# A nanobody against a helical WXG100 protein

The surface this nanobody covers is helical, a strip of small polar side chains and hydrophobic patches bordered by glutamates and lysines. It belongs to a WXG100 family type VII secretion target from Arcobacteraceae. Nothing here is measured in a laboratory: every structure is predicted, and every effect is judged from the computed interface.

Target sequence: MSSQVFVNPEEIDRFIAEINNFLESLSSSTSRLNHSFETLADSWQDRKRHEFEEQYKELLQVLKQFENSSEEKVQHLNVLSHRAKDYLGS

Starting nanobody: QVQLVESGGGLVQAGGSLRLSCAASRSSLSDYNIGWYRQAPGKQRELVADIIGRGIINYADSVKGRFTIARDNAKNTAYLQMNSLKPEDTAVYYCNADDFFEINSELWGQGTQVTVSS

Here is the predicted structure of the unmutated complex.
Amino acid sequence: MSSQVFVNPEEIDRFIAEINNFLESLSSSTSRLNHSFETLADSWQDRKRHEFEEQYKELLQVLKQFENSSEEKVQHLNVLSHRAKDYLGS
Amino acid sequence: QVQLVESGGGLVQAGGSLRLSCAASRSSLSDYNIGWYRQAPGKQRELVADIIGRGIINYADSVKGRFTIARDNAKNTAYLQMNSLKPEDTAVYYCNADDFFEINSELWGQGTQVTVSS
Repeated sequence: MSSQVFVNPEEIDRFIAEINNFLESLSSSTSRLNHSFETLADSWQDRKRHEFEEQYKELLQVLKQFENSSEEKVQHLNVLSHRAKDYLGS
Repeated sequence: QVQLVESGGGLVQAGGSLRLSCAASRSSLSDYNIGWYRQAPGKQRELVADIIGRGIINYADSVKGRFTIARDNAKNTAYLQMNSLKPEDTAVYYCNADDFFEINSELWGQGTQVTVSS
């Protein structure tokens, strides 16, 4: 962005808030799902349990990678918003 | 091996305050649900306060308004600020953590004694 006149830093800040709200929901929902799986696994006695559990752990790693990437992007957006405010004389 | 170490317990007069700390070794607490539990002699361990996911905070009714849970990710430490302490708050307080992106990841500290005298 070589011109800052057409960037609205308040809209950037709003989008950052939406991402952070999403990440909060993601982590809390994942925690609830983990506890549900742990309950299921406690009574699951056949050989398919381990196969599904490994697939479930892989899903969790994808979610963790998504959170890490999103946090990095939020940091970049914060910098952009700060620079836009400085340019506009805020 | 991740370990949780509690500190800050002790003997205090009713109406007083204490701040408990829970420090994690070798692992970041930023990806963990964090909870404080307590157990009085002869009673079941009960949840006092927790932080679920990135920041959903819950308190037991008996401590709401008097206790505050917090996490300082830079110091890899969780806190329980306990104000307006009552004799019924006397218990061993335990820090609990589990990684919200991993199953079977629950960790417990060894506990710190809090004793509130009349």

Numbering runs sequentially along each chain, without an antibody scheme. At the start, the binder's CDR2 lies against the target's Leu23, Glu24, Ser27 and Ser28, and its CDR1 reaches Ser31. CDR3 spans from the target's Thr30, Asn34 and Glu38 to the stretch between Glu53 and Glu67. Each mutant is built on the incumbent, the best design so far, and compared with it.

## The aromatic pair in CDR3

The first mutant has tryptophan in place of Phe100, which rests on the target's Ser27 and Ser31 and makes a backbone hydrogen bond to Asn34. This variant is predicted to bind more strongly than the starting design, and it becomes the incumbent. Trp100 keeps those contacts and adds the target's Thr30, which the binder's Phe101 gives up, while the binder's Ile56 leaves Glu24. The broader ring may cover these small side chains better in this setting.

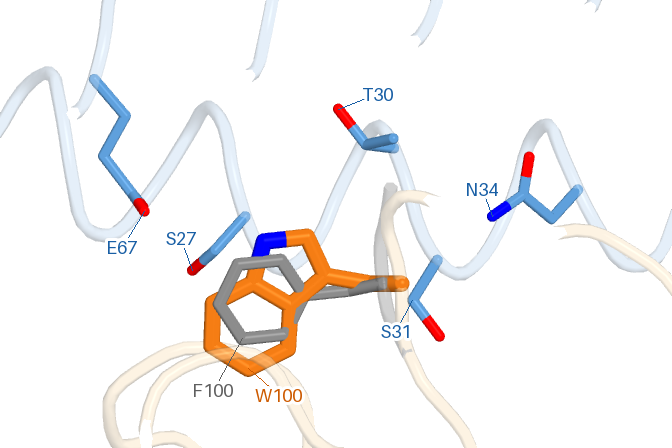
Tryptophan in place of Phe100 near the target's Ser27, Thr30, Ser31 and Asn34, with the old side chain gray, the new one orange and target residues blue. Here and below, any dashes link polar atoms that lie close in one sampled model; a bond that most other predictions lack is treated as absent in the text.

Next come glutamine in place of Asn33, which hydrogen-bonds to the target's Ser31, and asparagine in place of Phe101, which lies against the target's Leu63, Lys64 and Glu67. In the model, the pair renders the binder far less sticky. No reliable pose emerges. Losing the ring's hydrophobic cover is a plausible cause, but the longer glutamine could also spoil the hydrogen bond.

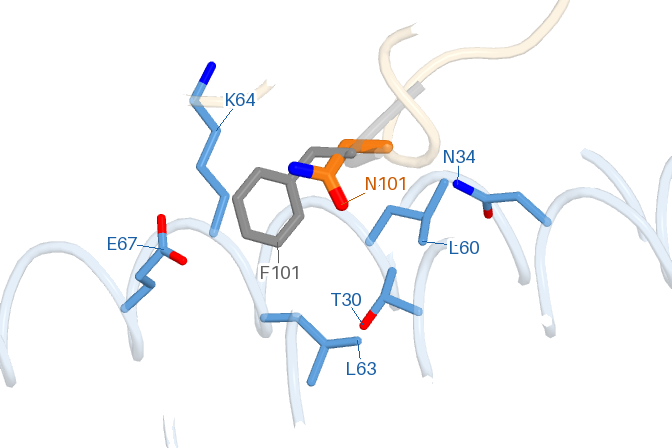
Asparagine in place of Phe101, laid onto the incumbent's pose near the target's Leu63, Lys64 and Glu67.

Another mutant combines isoleucine in place of Asp31, histidine in place of Ile52 and tryptophan in place of Phe101. The old residues sit, respectively, near the target's like-charged Glu67, on Ser28, and against Leu63, Lys64 and Glu67. The predicted binding call is a large loss. The binder cannot be placed confidently, so any relief of charge repulsion may be outweighed by poorly fitting rings.

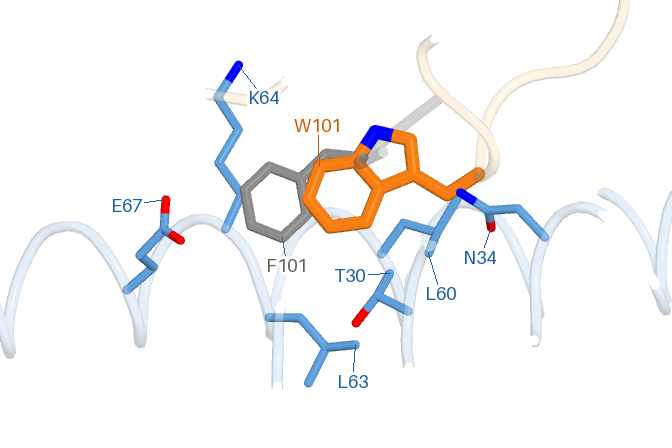
Tryptophan in place of Phe101, overlaid on the incumbent's pose beside the target's Leu60, Leu63, Lys64 and Glu67.

## CDR2 and the target's serines

Serine in place of Gly53 comes with valine in place of Ile56. The glycine grazes the target's Ser27 and Ser28, and the isoleucine leans on Ser28. Together these make for a much worse predicted binder, with no dependable pose. Both changes look mild, but glycine permits tight approaches and backbone angles that other residues resist, which may matter here.

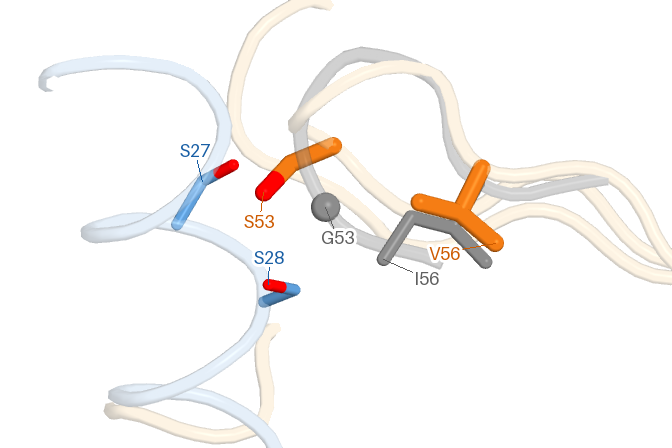
Serine in place of Gly53 and valine in place of Ile56, laid onto the incumbent's pose at the target's Ser27 and Ser28.

The following mutant has leucine in place of Gly53, beside those same serines, and isoleucine in place of Phe101, the ring on the target's Leu63, Lys64 and Glu67. It is expected to bind far more weakly than the incumbent. Again the pose is uncertain. Leucine may crowd CDR2, or branched isoleucine may be a poor substitute for a flat ring.

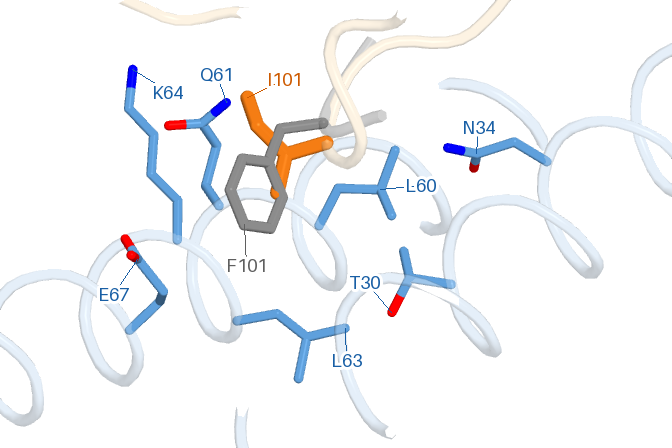
Isoleucine in place of Phe101, with the target's Leu60, Leu63, Lys64 and Glu67.

Glutamate in place of Ile52 alters a single side chain, one that rests on the target's Ser28. As computed, it leaves the binder much less sticky, and no convincing complex forms. A likely reason is that a charge is costly to bury where a hydrophobic group sat, especially against an already acidic surface.

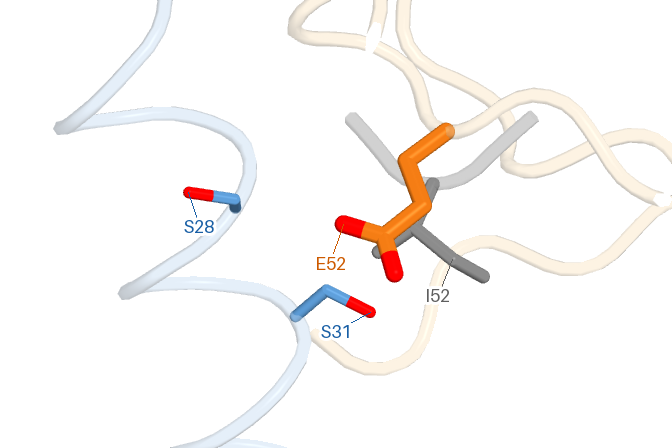
Glutamate in place of Ile52, overlaid on the incumbent's pose near the target's Ser28 and Ser31.

## The base of CDR3 and the arginine of CDR2

Isoleucine in place of Asp98 changes a residue that only brushes the target's His35. The computed call is a large loss of binding, with no trustworthy pose. So slight a contact does not explain this; perhaps a small polar residue here helps shape CDR3.

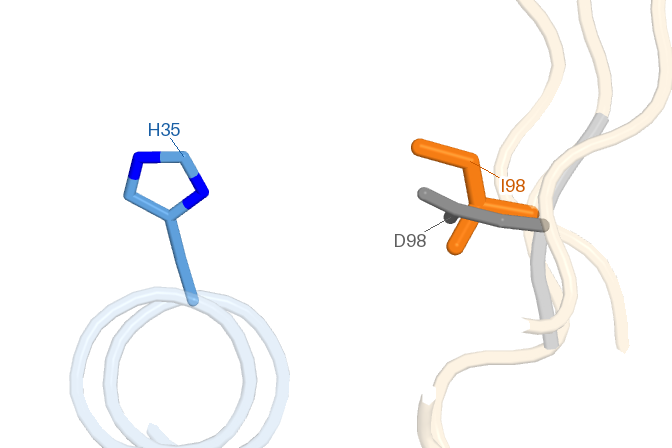
Isoleucine in place of Asp98, beside the target's His35.

Tyrosine in place of Arg54 replaces a much busier residue. The arginine lies along the target's Leu23, Glu24 and Ser27, makes a backbone hydrogen bond to Ser27, and forms salt bridges with Glu67 and Glu71. The substitution makes for a far worse binder in the prediction, which finds no settled pose. Tyrosine can offer packing but no positive charge, so the salt bridges are probably what is missed.

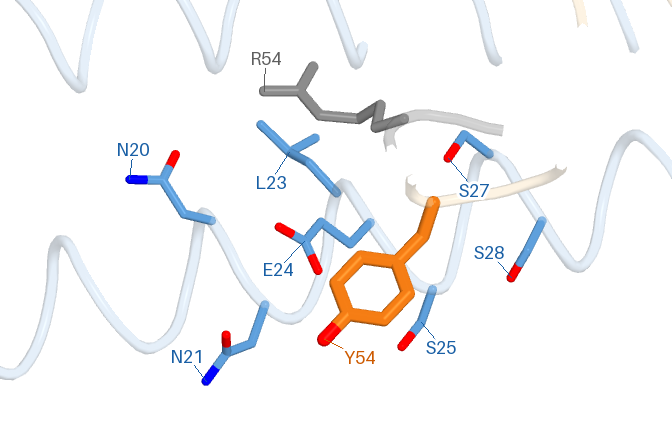
Tyrosine in place of Arg54, laid onto the incumbent's pose among the target's Leu23, Glu24, Ser27 and Ser28.

Asparagine in place of Asp98 is paired with histidine in place of Asp99. These aspartates skim the target's His35 and Asn34, respectively. The mutant is predicted to show stronger binding, and it takes over as incumbent.

Asn98 has no steady partner, while His99 settles against the target's Lys64. The binder's Gly55 gains a backbone hydrogen bond to Glu24, and its Phe101 reaches Leu26 and Thr30. In exchange, its Arg54 loses packing on Ser27, Trp100 leaves Ser31, and Glu102 loses a backbone bond to Asn34. Shedding negative charge while staying polar may suit this acidic target, though neither substitution can be credited alone.

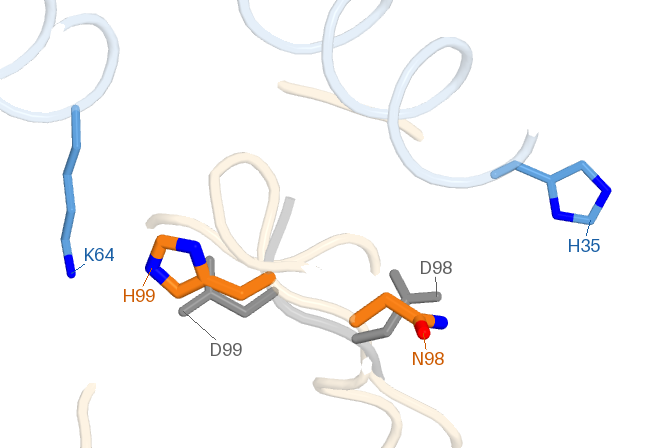
Asparagine in place of Asp98 and histidine in place of Asp99, with the target's His35 and Lys64.

## Across CDR3 and its neighboring loops

The next mutant carries proline in place of Arg54, alanine in place of Phe101 and arginine in place of Asn104. Arg54 bridges to the target's Glu67 and Glu71, Phe101 covers Leu26, Thr30, Leu63, Lys64 and Glu67, and Asn104 makes a backbone hydrogen bond to Glu38. In the model, the combination renders the binder less sticky.

Pro54 keeps only packing on the target's Glu24, and Ala101 hardly reaches the target. Arg104 retains the backbone bond and gains a salt bridge to Glu53, but approaches the target's like-charged Arg49. The new bridge apparently cannot repay what is lost at positions 54 and 101.

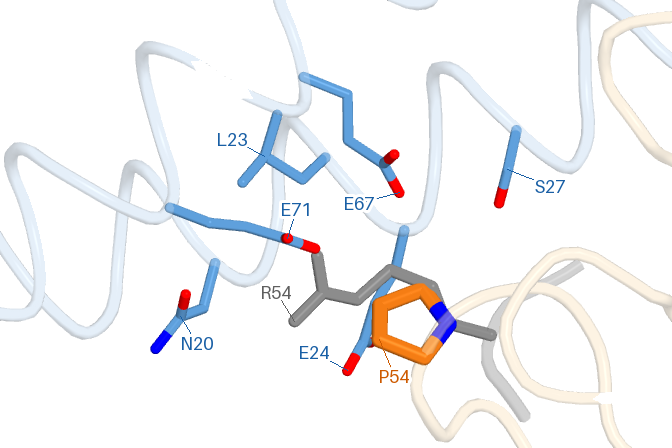
Proline in place of Arg54, with the target's Leu23, Glu24, Ser27, Glu67 and Glu71.

Now consider phenylalanine in place of Trp100, tyrosine in place of Phe101 and histidine in place of Asn104. Trp100 touches the target's Ser27 and bonds through its backbone to Asn34; the other two hold the contacts just described. The predicted binding call is a gain, making this the incumbent.

The restored Phe100 keeps the tryptophan's contacts. Tyr101 lets go of the target's Leu26 but keeps the remaining packing and hydrogen-bonds to Glu67. His104 holds Glu38 and adds a hydrogen bond to Glu53, while the binder's Arg54 regains packing on Ser27. Offering donors to these glutamates plausibly helps, although the individual contributions are unresolved.

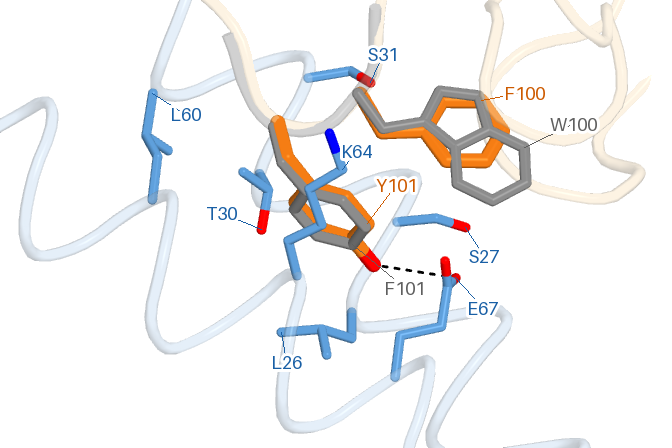
Phenylalanine in place of Trp100 and tyrosine in place of Phe101, near the target's Ser27, Thr30, Lys64 and Glu67.

Histidine in place of Asn33, aspartate in place of Gly53 and tyrosine in place of Phe100 arrive together. The old residues meet the target's Ser31, its Ser27 and Ser28, and its Ser27 and Asn34, respectively. The substitutions make for a much worse modelled binder that lacks a reliable pose. Every replacement of Gly53 has accompanied such a collapse, which suggests limited room, though none is tested alone.

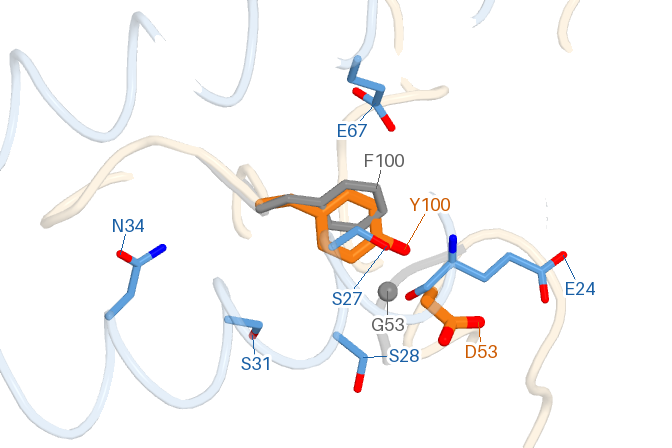
Aspartate in place of Gly53 and tyrosine in place of Phe100, with the target's Glu24, Ser27, Ser28 and Asn34.

Another set is alanine in place of Asn33, arginine in place of Phe100 and isoleucine in place of Tyr101. These positions supply the hydrogen bond to the target's Ser31 and the aromatic cover over Ser27, Thr30, Leu63, Lys64 and Glu67. The variant is expected to bind far more weakly, and its placement is uncertain. Removing both rings and their neighboring hydrogen bonds probably strips too much from the interface.

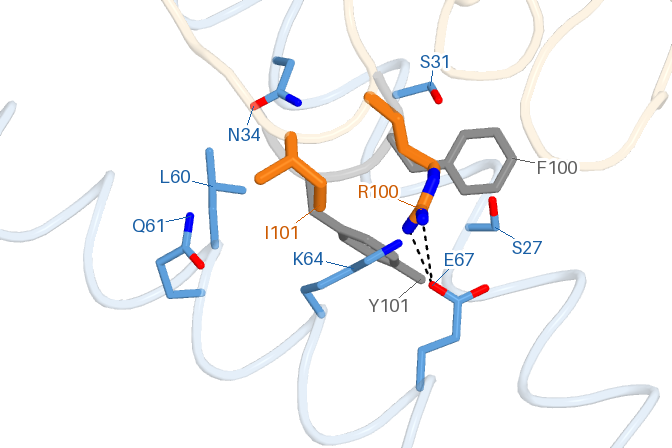
Arginine in place of Phe100 and isoleucine in place of Tyr101, near the target's Ser27, Asn34, Lys64 and Glu67.

## The rim and its links to the center

Glycine in place of Ser105 affects a residue that just grazes the target's Glu38. In the prediction, it leaves the binder much less sticky. Gly105 has no steady contact, and the binder's Gly55 loses its backbone bond to the target's Glu24. These changes hardly explain so large an effect; added flexibility in CDR3 is one possibility.

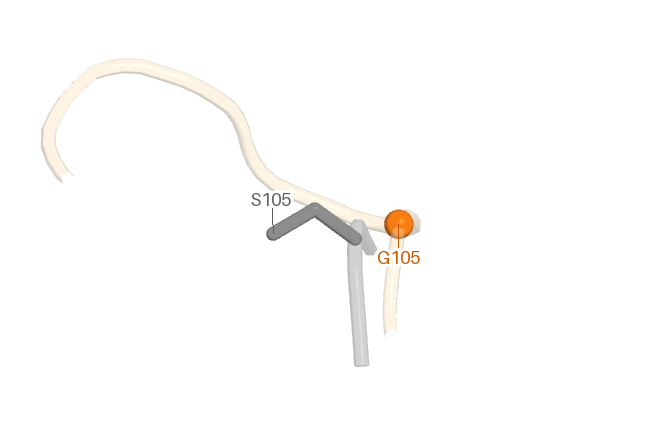
Glycine in place of Ser105, with no target residue close enough to be drawn.

Glutamine in place of Gly55, whose backbone bonds to the target's Glu24, comes with threonine in place of Phe100, which meets Ser27 and Asn34. The computed binding call is a loss. Both new residues preserve those contacts, and Thr100 adds the target's Thr30. However, the binder's Arg54 loses its backbone bond to Ser27, and its Asp31 replaces Glu102 as the salt-bridge partner of Lys64. The loops may be seated less well.

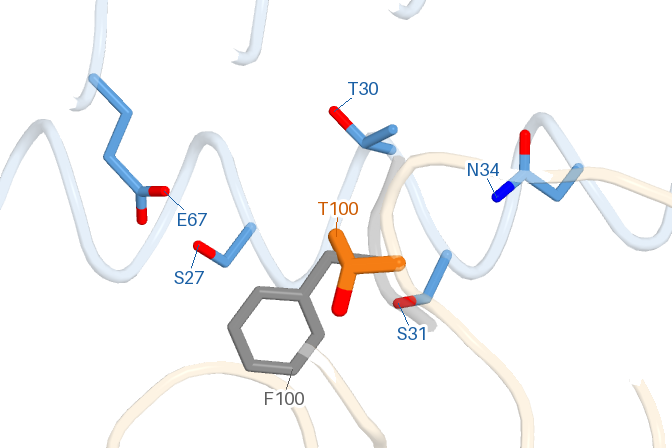
Threonine in place of Phe100, with the target's Ser27, Thr30, Ser31 and Asn34.

A further mutant has threonine in place of Asn33, arginine in place of Gly55 and serine in place of Glu102. The old residues hydrogen-bond to the target's Ser31, make a backbone bond to Glu24, and bridge to Lys64, respectively. This makes for a worse predicted binder. Thr33 keeps its bond, and Arg55 trades the backbone bond for packing and a salt bridge with Glu24. Ser102 loses Lys64, however, and the binder's Arg54 comes off Leu23 and Glu24, probably outweighing the new bridge.

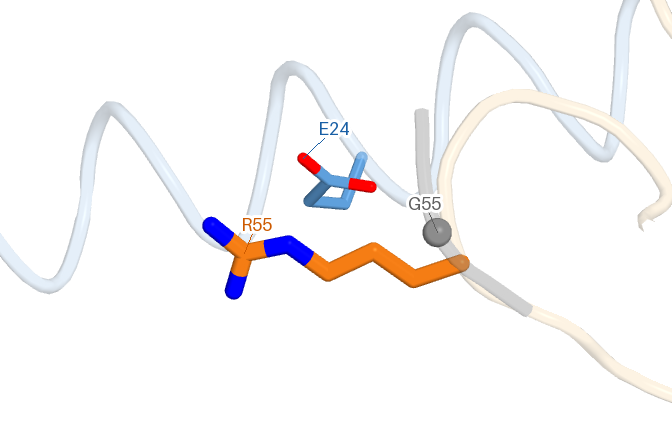
Arginine in place of Gly55, beside the target's Glu24.

Serine in place of Ile52, aspartate in place of His99 and leucine in place of Phe100 change residues that lie on the target's Ser28, Lys64 and Ser27, respectively. This mutant is predicted to bind far more weakly than the incumbent. The pose shifts, and neither Ser52 nor Asp99 holds a steady contact. Leu100 touches the target's Ser27, Thr30 and Ser31, but the binder's Asn33 loses its bond to Ser31. Lost packing at positions 52 and 99 may let the binder slide.

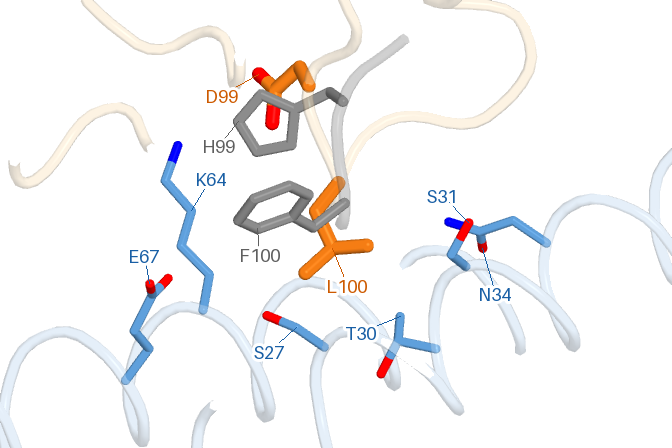
Aspartate in place of His99 and leucine in place of Phe100, near the target's Ser27, Thr30, Asn34 and Lys64.

## The whole interface

The best design carries Asn98, His99, Tyr101 and His104, with position 100 back at phenylalanine. It is predicted to bind far better than the start, with moderate confidence in the modelled interface.

Final nanobody: QVQLVESGGGLVQAGGSLRLSCAASRSSLSDYNIGWYRQAPGKQRELVADIIGRGIINYADSVKGRFTIARDNAKNTAYLQMNSLKPEDTAVYYCNANHFYEIHSELWGQGTQVTVSS

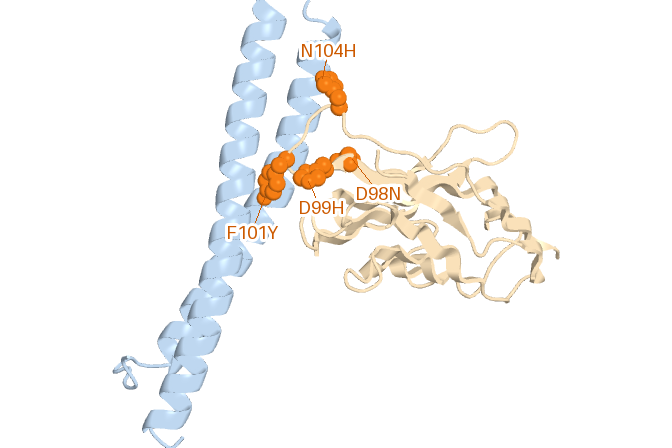
The final complex, with the target pale blue, the binder pale orange and side chains that differ from the start as orange spheres.

In CDR2, the predictions favor hydrophobic Ile52 on the target's Ser28, and Arg54 reaching the target's Glu67 and Glu71. The binder's glycines at 53 and 55 and Asn33 in CDR1 are best retained, although they are only ever changed alongside other residues.

In CDR3, they favor phenylalanine or tryptophan at 100 over the target's Ser27, and phenylalanine or tyrosine at 101 against the target's Leu63, Lys64 and Glu67. Neutral polar residues suit binder positions 98, 99 and 104, while Glu102 pairs with the target's Lys64. The binder's Ile103, never varied, packs broadly around the target's Phe37 and Tyr56.

The predictions disfavor an acid at binder position 52, tyrosine at 54, isoleucine at 98 and glycine at 105, as well as combinations that remove the ring at 101. They also discourage gaining a salt bridge at the rim while giving up existing packing and charge pairs.